Editing a nanobody against bacterial SUFU

The surface this nanobody covers on its target, a bacterial Suppressor of fused protein (SUFU), is mostly loops, with a little helix and strand. It offers nonpolar side chains, some charged ones and stretches of exposed backbone. All structures and outcomes here come from a prediction model, and real binding may differ.

The target sequence is: MTKPQSVDSIFWQDAEPARLQRDRKEVSEFAPHLLYQEPDPSGGGEHIHGGWIGELPLWPFDRPAPEGLKELVGTNGLTVAVMYSAAHPMVPPTIFPVSVEPTPHEETQAAWHVAPGGSLCLLQSDGGWHPEASITELLAKAAGWHIEYALMKRGAIQEMSVRGIVTDPSFDHLVAECMRGGHEVPESPGIGGSIVTN

The starting nanobody is: QVQLVESGGGLVQAGGSLRLSCAASGITDNILVMGWYRQAPGKERELVAGIRVGDGYTYYADSVKGRFTISRDNAKNTVYLQMNSLKPEDTAVYYCAAVDRRNLYNLYWGQGTQVTVSS

Here is the predicted structure of the unmutated complex.
């Protein structure tokens, strides 16, 4: 069924050029290996309204990295694709992990903080995003998710933290303990089971 | 899917006021943002104001800040644009638009309503 013809694509950047400049400045300082992608007016790509692709810093948090970090996740940060919405900054960008691909099962389980379709669930609720916030706050959460994902895959934790490694250092020691080999991995549920939550 | 119907446009003297309405119908459960765009003759369509459904956060283009107010009646899935201190340069067709959670990359559009501000 053909819908009435609408106006051509309208990019949020045209209405908010100062916000685009702010995002580009803040991202270039936070994640210099994340490269800006121009809007694609054809509408066929994931970057319709622009976005970013590239590598996040491995440990962008304002505290020392724990021992064992490189053994847990390697030397490189998470590679992500960041996709702006039509209503940025009212609706935040969507972030997809690229160098790490959650399984289809993990995309259906709340404990993994991944939505169906593979985007990261980085906000506790719909109201957790303030439009005046820096998108680097989301990028920092994605860098934290990278580490928690590795801890989950090793069985060191059974669900990702509510607040994330960005603000909660309680998992930092688990990185070191997991890599020293003294940590016992809890048994997973049987085939088709989900991670049990408390 | 989502249908948007605007009303409230008209002719008004400079300095006057108008209130636009936009009623949303159809499958509205996933609307995240509703807002207003405008297009003056010979110009590109531009964002005027937006409101986030979940918490009522509002956004305004610089050209209308302090003069226009966007608001929403949650019970009716209706947004309003109160336009005060109108100027001739506000003359345009005003379009209601919405962003849906299921497709963050395309807007739903209303039919538009004409606002004409005479000097």
């Amino acid at each position: 069924m053909t819908k009435p013809q609408s106006v051509d694509s309208i990019f949020w950047q045209d209405a908010e050029p100062a916000r685009l400049q702010r995002d580009r400045k803040e991202v270039s300082e936070f994640a210099p290996h994340l490269l800006y992608q121009e809007p694609d007016p054809s509408g066929g790509g994931e970057h319709i309204h622009g976005g970013w692709i590239g590598e996040l810093p491995l440990w962008p948090f304002d505290r020392p990295a724990p021992e064992g970090l490189k053994e847990l996740v390697g030397t490189n940060g998470l590679t992500v694709a960041v996709m702006y919405s039509a209503a940025h900054p009212m609706v935040p960008p969507t972030i997809f992990p690229v160098s790490v691909e959650p399984t289809p099962h993990e995309e259906t389980q709340a404990a993994w903080h991944v939505a169906p379709g593979g985007s990261l669930c980085l906000l506790q609720s719909d109201g957790g995003w303030h439009p005046e916030a820096s998108i680097t706050e989301l990028l920092a959460k994605a860098a934290g998710w990278h580490i928690e994902y590795a801890l989950m895959k090793r069985g060191a934790i059974q669900e990702m933290s509510v607040r994330g490694i960005v603000t909660d250092p309680s998992f930092d020691h688990l990185v070191a303990e997991c890599m020293r080999g003294g940590h016992e991995v809890p048994e997973s549920p049987g085939i088709g089971g989900s991670i049990v939550t408390n | 899917q989502v249908q948007l119907v605007e009303s409230g446009g008209g002719l008004v003297q400079a300095g006057g006021s108008l209130r636009l309405s936009c009623a949303a119908s159809g499958i509205t459960d996933n609307i995240l943002v509703m807002g207003w765009y405008r297009q003056a003759p010979g110009k590109e369509r531009e964002l005027v104001a937006g409101i986030r459904v979940g918490d009522g956060y509002t956004y305004y283009a610089d050209s209308v800040k302090g003069r226009f107010t966007i608001s929403r009646d949650n019970a009716k899935n209706t947004v309003y644009l109160q336009m005060n201190s109108l100027k001739p340069e506000d003359t345009a067709v005003y379009y209601c638009a919405a962003v849906d959670r299921r497709n963050l990359y395309n807007l739903y559009w209303g039919q538009g309503t004409q606002v004409t501000v005479s000097s």

Numbering runs sequentially along each chain and follows no antibody scheme. The nanobody's three variable loops are CDR1, CDR2 and CDR3. Each design is made from the parent sequence, meaning the best one so far, and is compared with it.

Q: Binder R52 in CDR2 hydrogen-bonds to the backbone of target M90 and W129 and touches P131. Binder Y105 in CDR3 contacts target H49, M83, Y84 and S85. What do R52→Y and Y105→R do together?

A: The design is less likely to bind, by the model, and is dropped. It has no reliable placement on the target. Losing the arginine's hydrogen bonds at 52 is a plausible cause, but the two edits cannot be separated.

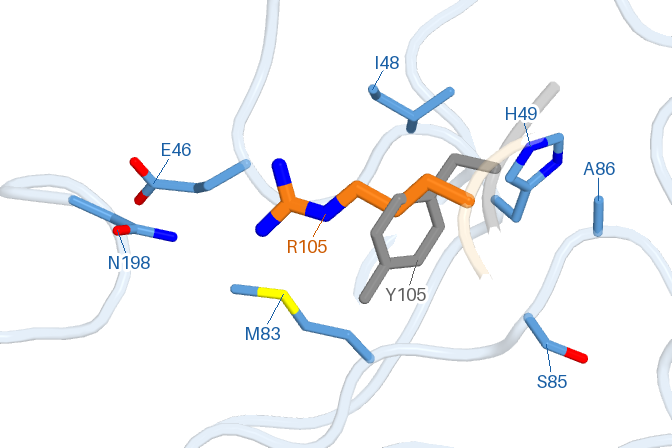
Y105→R near target H49, M83 and S85, with the old side chain gray, the new one orange and target residues blue. Throughout, dashed lines are the polar contacts of just the one model drawn; only those that persist from model to model count as bonds in the text.

Q: Binder G50 in CDR2 only grazes target M90. What happens with G50→S?

A: The modelled interface improves, and S50 joins the parent sequence. Serine also just grazes M90, so contacts do not explain the gain. It may steady the nanobody's backbone, being less flexible than glycine.

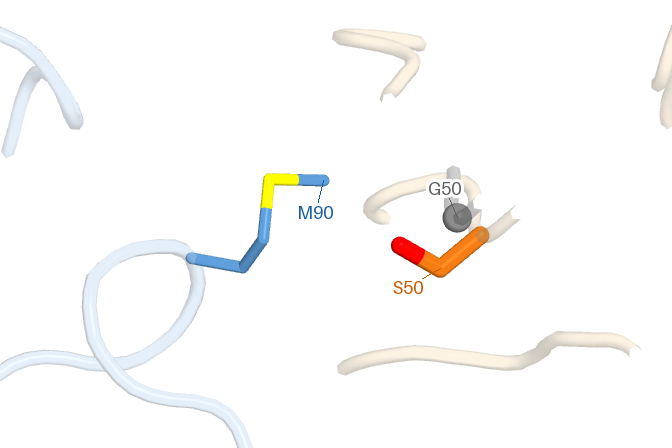
G50→S beside target M90.

Q: Binder L32 in CDR1 rests against target V91. How does L32→G fare?

A: The edit is predicted to weaken binding and is discarded. Glycine makes no lasting contact, and binder R52, Y57 and Y59 lose some packing while framework residues Y37 and L47 meet target M90. The leucine probably covers nonpolar V91 and helps seat the neighboring loop.

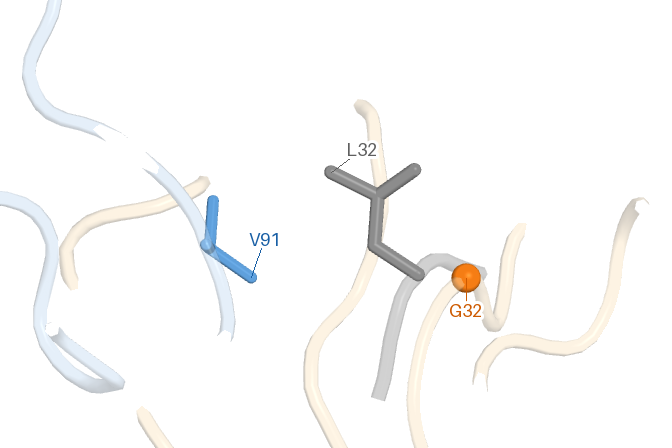
L32→G beside target V91.

Q: Binder Y57 in CDR2 lies against target M90 and P131 and hydrogen-bonds to E132. What follows from Y57→S?

A: The modelled interface deteriorates sharply, so Y57 stays. Serine only brushes M90 and P131, and the hydrogen bond is gone. It still has a hydroxyl, but apparently needs the ring to carry that group to E132 and to cover the nonpolar surface in between.

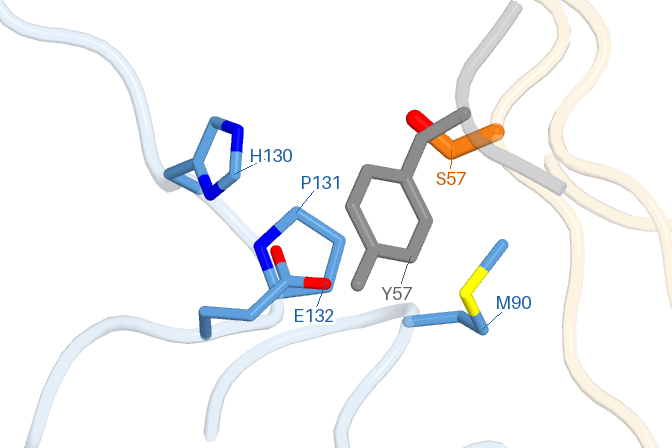
Y57→S with target M90, H130, P131 and E132.

Q: Binder L107 in CDR3 sits against target A86. What is the effect of L107→V?

A: Binding is predicted to weaken greatly, and the edit is rejected. Valine touches both A86 and A87 of the target, but the nanobody shifts. Despite new contacts elsewhere, CDR2 loses packing against target M90 and E16. The shorter side chain may reach the surface only by disturbing the wider fit.

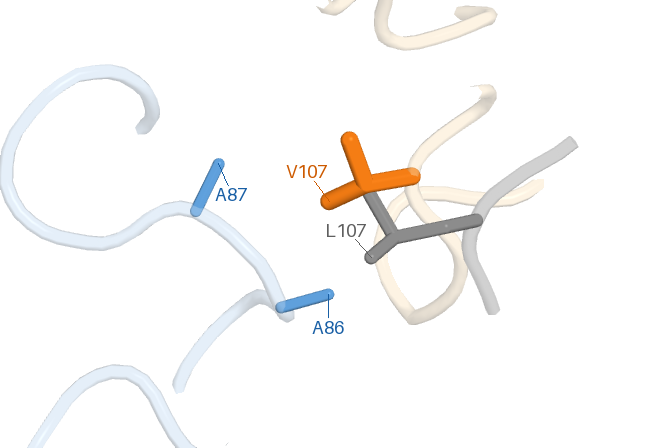
L107→V beside target A86 and A87.

Q: Binder V99 in CDR3 touches target A87. What does V99→F do?

A: By the model, this design is far less likely to bind, and valine remains. The phenylalanine spreads over target S85, A86, A87 and V91, while binder E44 ends up near target D14, another negative charge. Crowding or repulsion could outweigh the added contact.

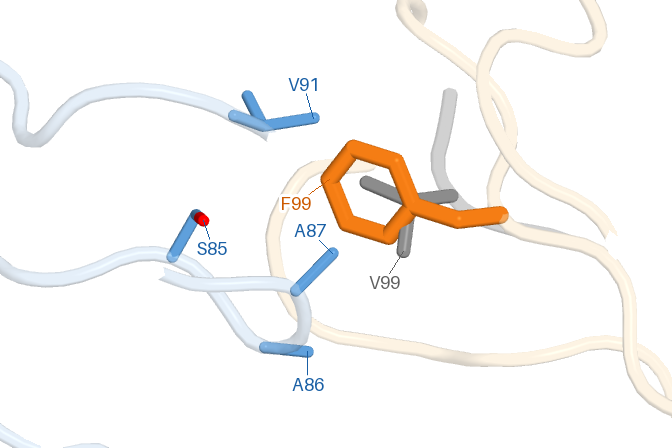
V99→F among target S85, A86, A87 and V91.

Q: Binder Y59 in CDR2 leans on target E16. Binder Y105 lies along target H49, M83, Y84 and S85, with its backbone hydrogen-bonded to H49. What comes of pairing Y59→M with Y105→Q?

A: The pair is predicted to strengthen binding, and both edits are carried forward. M59 reaches target E16, P89 and M90. Q105 keeps the H49 bond, contacts target I48, H49 and M83, and adds a hydrogen bond to the Y84 backbone. Flexible methionine may suit the nonpolar patch, and glutamine's amide the exposed backbone, but neither edit can take sole credit.

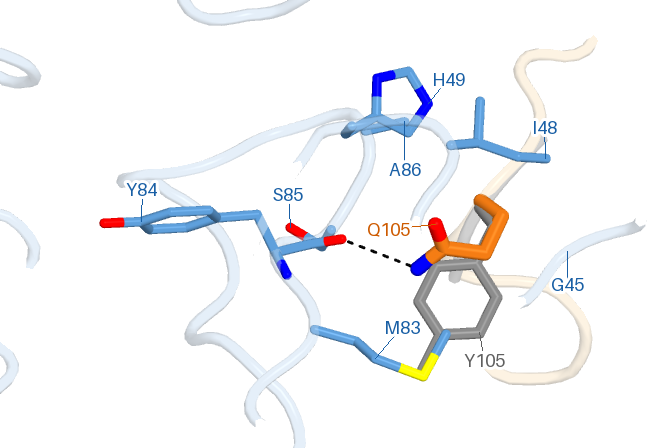
Y105→Q with target I48, H49, M83 and Y84.

Q: Binder L32 still contacts target V91. What happens when L32→I moves the branch in its side chain?

A: The modelled interface is about as good as before, and the parent sequence stands. Isoleucine keeps the V91 contact, although binder V99 loses touch with target A87. A similar aliphatic shape seems to serve equally well here.

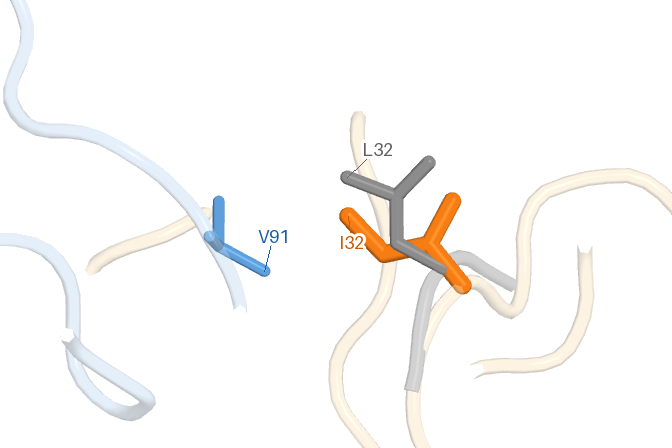
L32→I beside target V91.

Q: Binder L32 meets target V91, while binder R52 bonds to the backbone of target M90 and W129 and lies against M90 and P131. How do L32→F and R52→M fare together?

A: The design is much less likely to bind, by the model, and is set aside. No dependable pose emerges. Methionine cannot donate arginine's hydrogen bonds, and phenylalanine may be too bulky at 32, so either edit could be responsible.

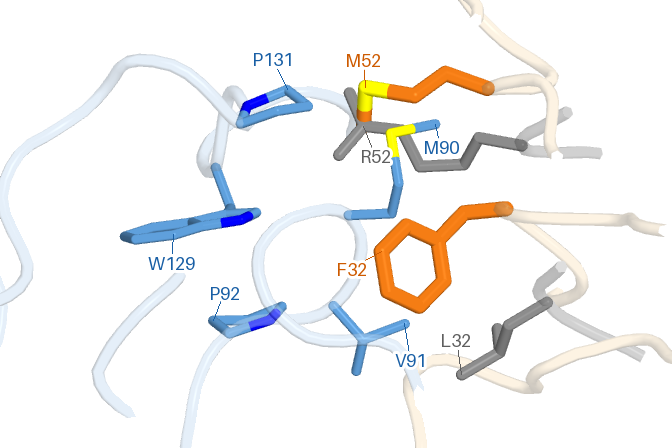
R52→M and L32→F near target M90, V91, W129 and P131.

Q: Binder R52 holds the backbone of target M90 and W129, whereas binder R101 in CDR3 has no consistent target contact. What about R52→F with R101→Y?

A: Predicted binding is much weaker, and neither edit is kept. Again the model cannot place the nanobody with confidence. Every design that has replaced R52 so far shares this result, which points toward that position, though each also carries a second edit.

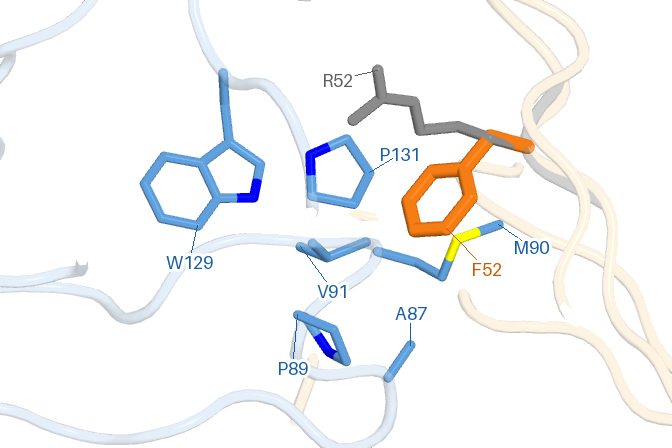
R52→F laid onto the earlier design's pose, near target M90, W129 and P131.

Q: Binder N103 in CDR3 makes no stable contact with the target. What does N103→D change?

A: The design is more likely to bind, by the model, and becomes the parent sequence. Aspartate makes no stable contact either, and binder Q105 loses its packing against target H49, so the contacts offer no explanation. The new negative charge might influence the shape of this arginine-bearing loop.

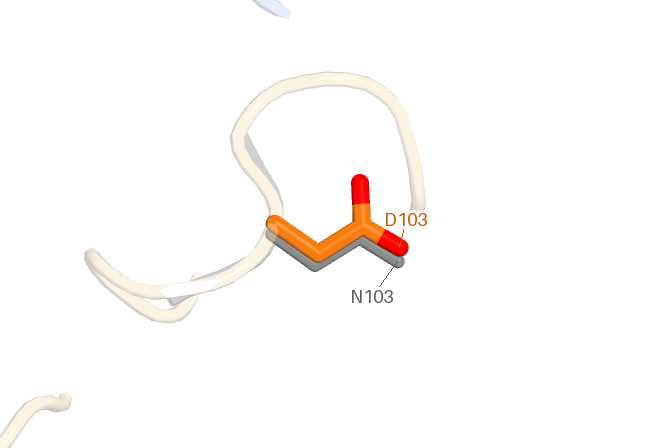
N103→D, with no target residue close enough to be drawn.

Q: Binder L104 in CDR3 touches target V91 and forms a backbone-to-backbone hydrogen bond with target A86. How does L104→I compare?

A: Predicted binding is essentially unchanged, and leucine stays. Isoleucine retains both interactions and also touches target S85. A bond between backbones does not directly involve the side chain, which probably explains the tolerance.

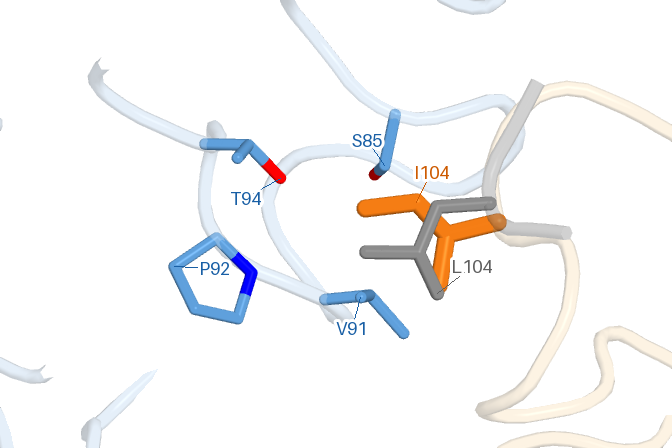
L104→I with target S85, V91, P92 and T94.

Q: Binder R52 bonds to the backbone of both target M90 and W129 and rests on M90 and P131. What happens with R52→K, which keeps the positive charge?

A: The modelled interface deteriorates, and arginine is retained. Lysine keeps only the bond to W129. This single edit suggests that charge is not enough: arginine's flat, branched tip can donate hydrogen bonds in several directions while lying against nearby side chains.

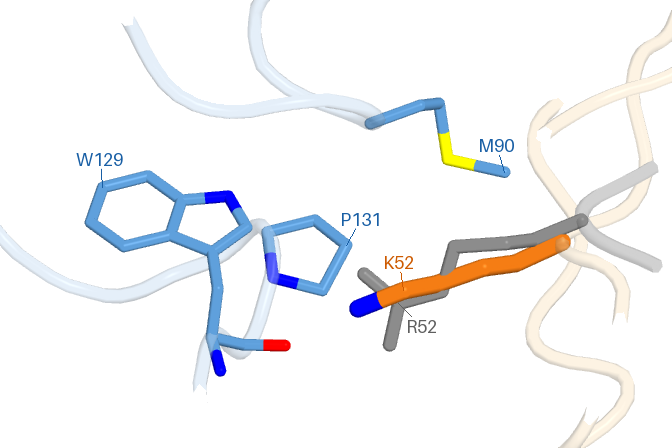
R52→K with target M90, W129 and P131.

Q: Binder M59 spans target E16, P89 and M90. What is the result of M59→V?

A: The edit is predicted to weaken binding and is not adopted. Valine contacts only M90. Both residues are nonpolar, so the likely difference is reach, with valine too short to span the patch.

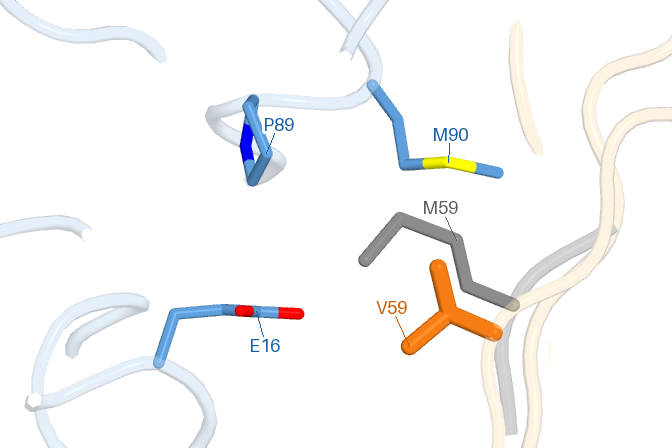
M59→V with target E16, P89 and M90.

Q: Binder T58 in CDR2 has only a glancing contact with target M90. Does T58→V matter?

A: The design is about as likely to bind as before, by the model, so the parent sequence is unchanged. Valine makes the same faint contact. Trading a hydroxyl for a methyl group probably matters little when the residue hardly meets the target.

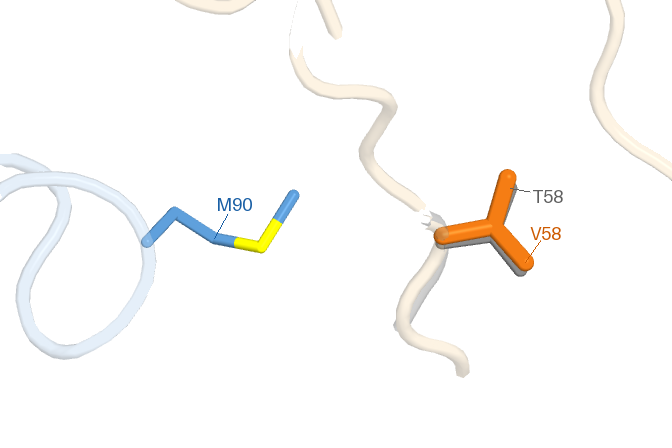
T58→V near target M90.

Q: Binder Y57 covers target M90 and P131 and bonds to E132. What happens when Y57→G removes its side chain?

A: Binding is predicted to weaken severely, and the edit is dropped. Glycine merely skims M90, and the nanobody moves. Binder V33 picks up target M90 and V91, but binder R52 slips off target P131 and binder Q105 off target M83. The tyrosine appears to help orient the whole interface.

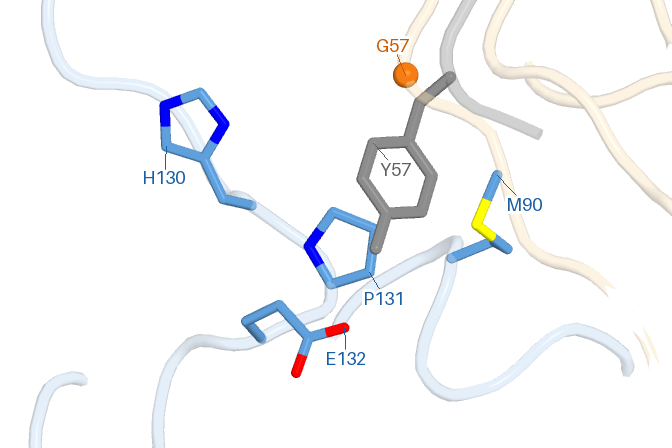
Y57→G with target M90, H130, P131 and E132.

Q: Binder Y57 engages target M90, P131 and E132, and binder L104 engages target A86 and V91. How does Y57→L combined with L104→I turn out?

A: The modelled interface deteriorates greatly, and both edits are discarded. L57 contacts target M90, H130 and P131 but cannot bond to E132. I104 keeps the A86 bond and touches target S85 in place of V91. Since L104→I alone is about neutral, Y57→L is the likelier cause, suggesting that nonpolar bulk cannot replace the ring and hydroxyl.

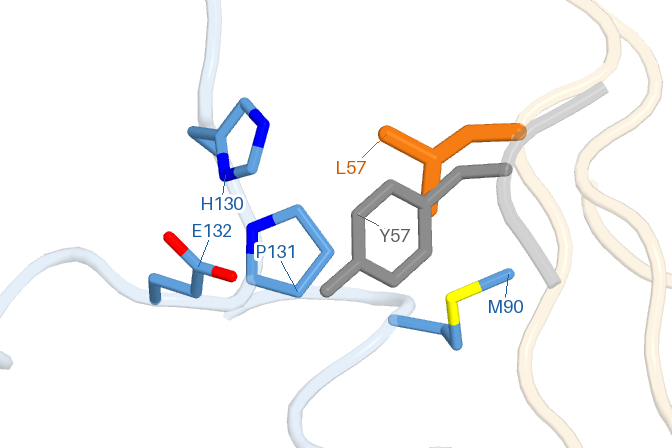
Y57→L with target M90, H130, P131 and E132.

Q: Binder S50 lightly brushes target M90, and binder M59 lies across target E16, P89 and M90. What do S50→F and M59→I do?

A: The model makes this design far less likely to bind, and the parent sequence stands. F50 reaches target A87, which binder V99 no longer touches, and I59 keeps only M90. The ring may displace V99 while isoleucine falls short much as valine does at 59, but their shares of the loss are unknown.

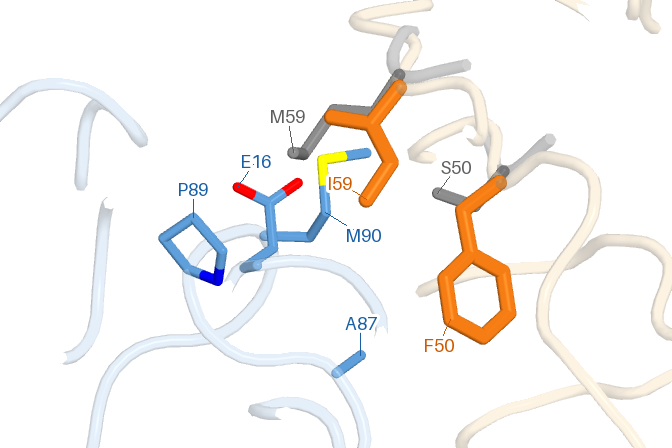
M59→I and S50→F with target E16, A87, P89 and M90.

The best design overall carries G50→S, Y59→M, N103→D and Y105→Q. Its interface is modelled with confidence, and it is predicted to be far more likely to bind than the starting nanobody.

Its sequence is: QVQLVESGGGLVQAGGSLRLSCAASGITDNILVMGWYRQAPGKERELVASIRVGDGYTMYADSVKGRFTISRDNAKNTVYLQMNSLKPEDTAVYYCAAVDRRDLQNLYWGQGTQVTVSS

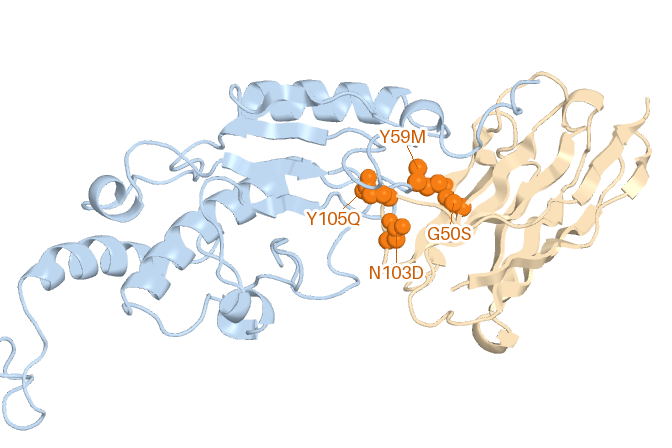
The whole final complex, with the target pale blue, the binder pale orange and side chains that differ from the start as orange spheres.

The predictions favor a binder that covers the target's loop from A86 to V91 with nonpolar side chains and hydrogen-bonds to exposed backbone in and around it. In CDR2, they favor arginine at 52 for the backbone of target M90 and W129, and tyrosine at 57 for target M90, P131 and E132. A long, flexible methionine at binder 59 does well alongside glutamine at 105, which bonds to the backbone of target Y84. Serine at binder 50 and aspartate at 103 help for reasons the contacts do not reveal.

Elsewhere on the binder, the model prefers aliphatic side chains of matching size: leucine or isoleucine at 32 and 104, valine at 99 and leucine at 107. Framework residues Y37, R45 and W109 rest on target I10, though no edit tests them. The changes to avoid are replacing binder R52 or Y57, shortening the side chains at 32, 59 or 107, and placing a large ring at 99, even when an edit touches more of the target.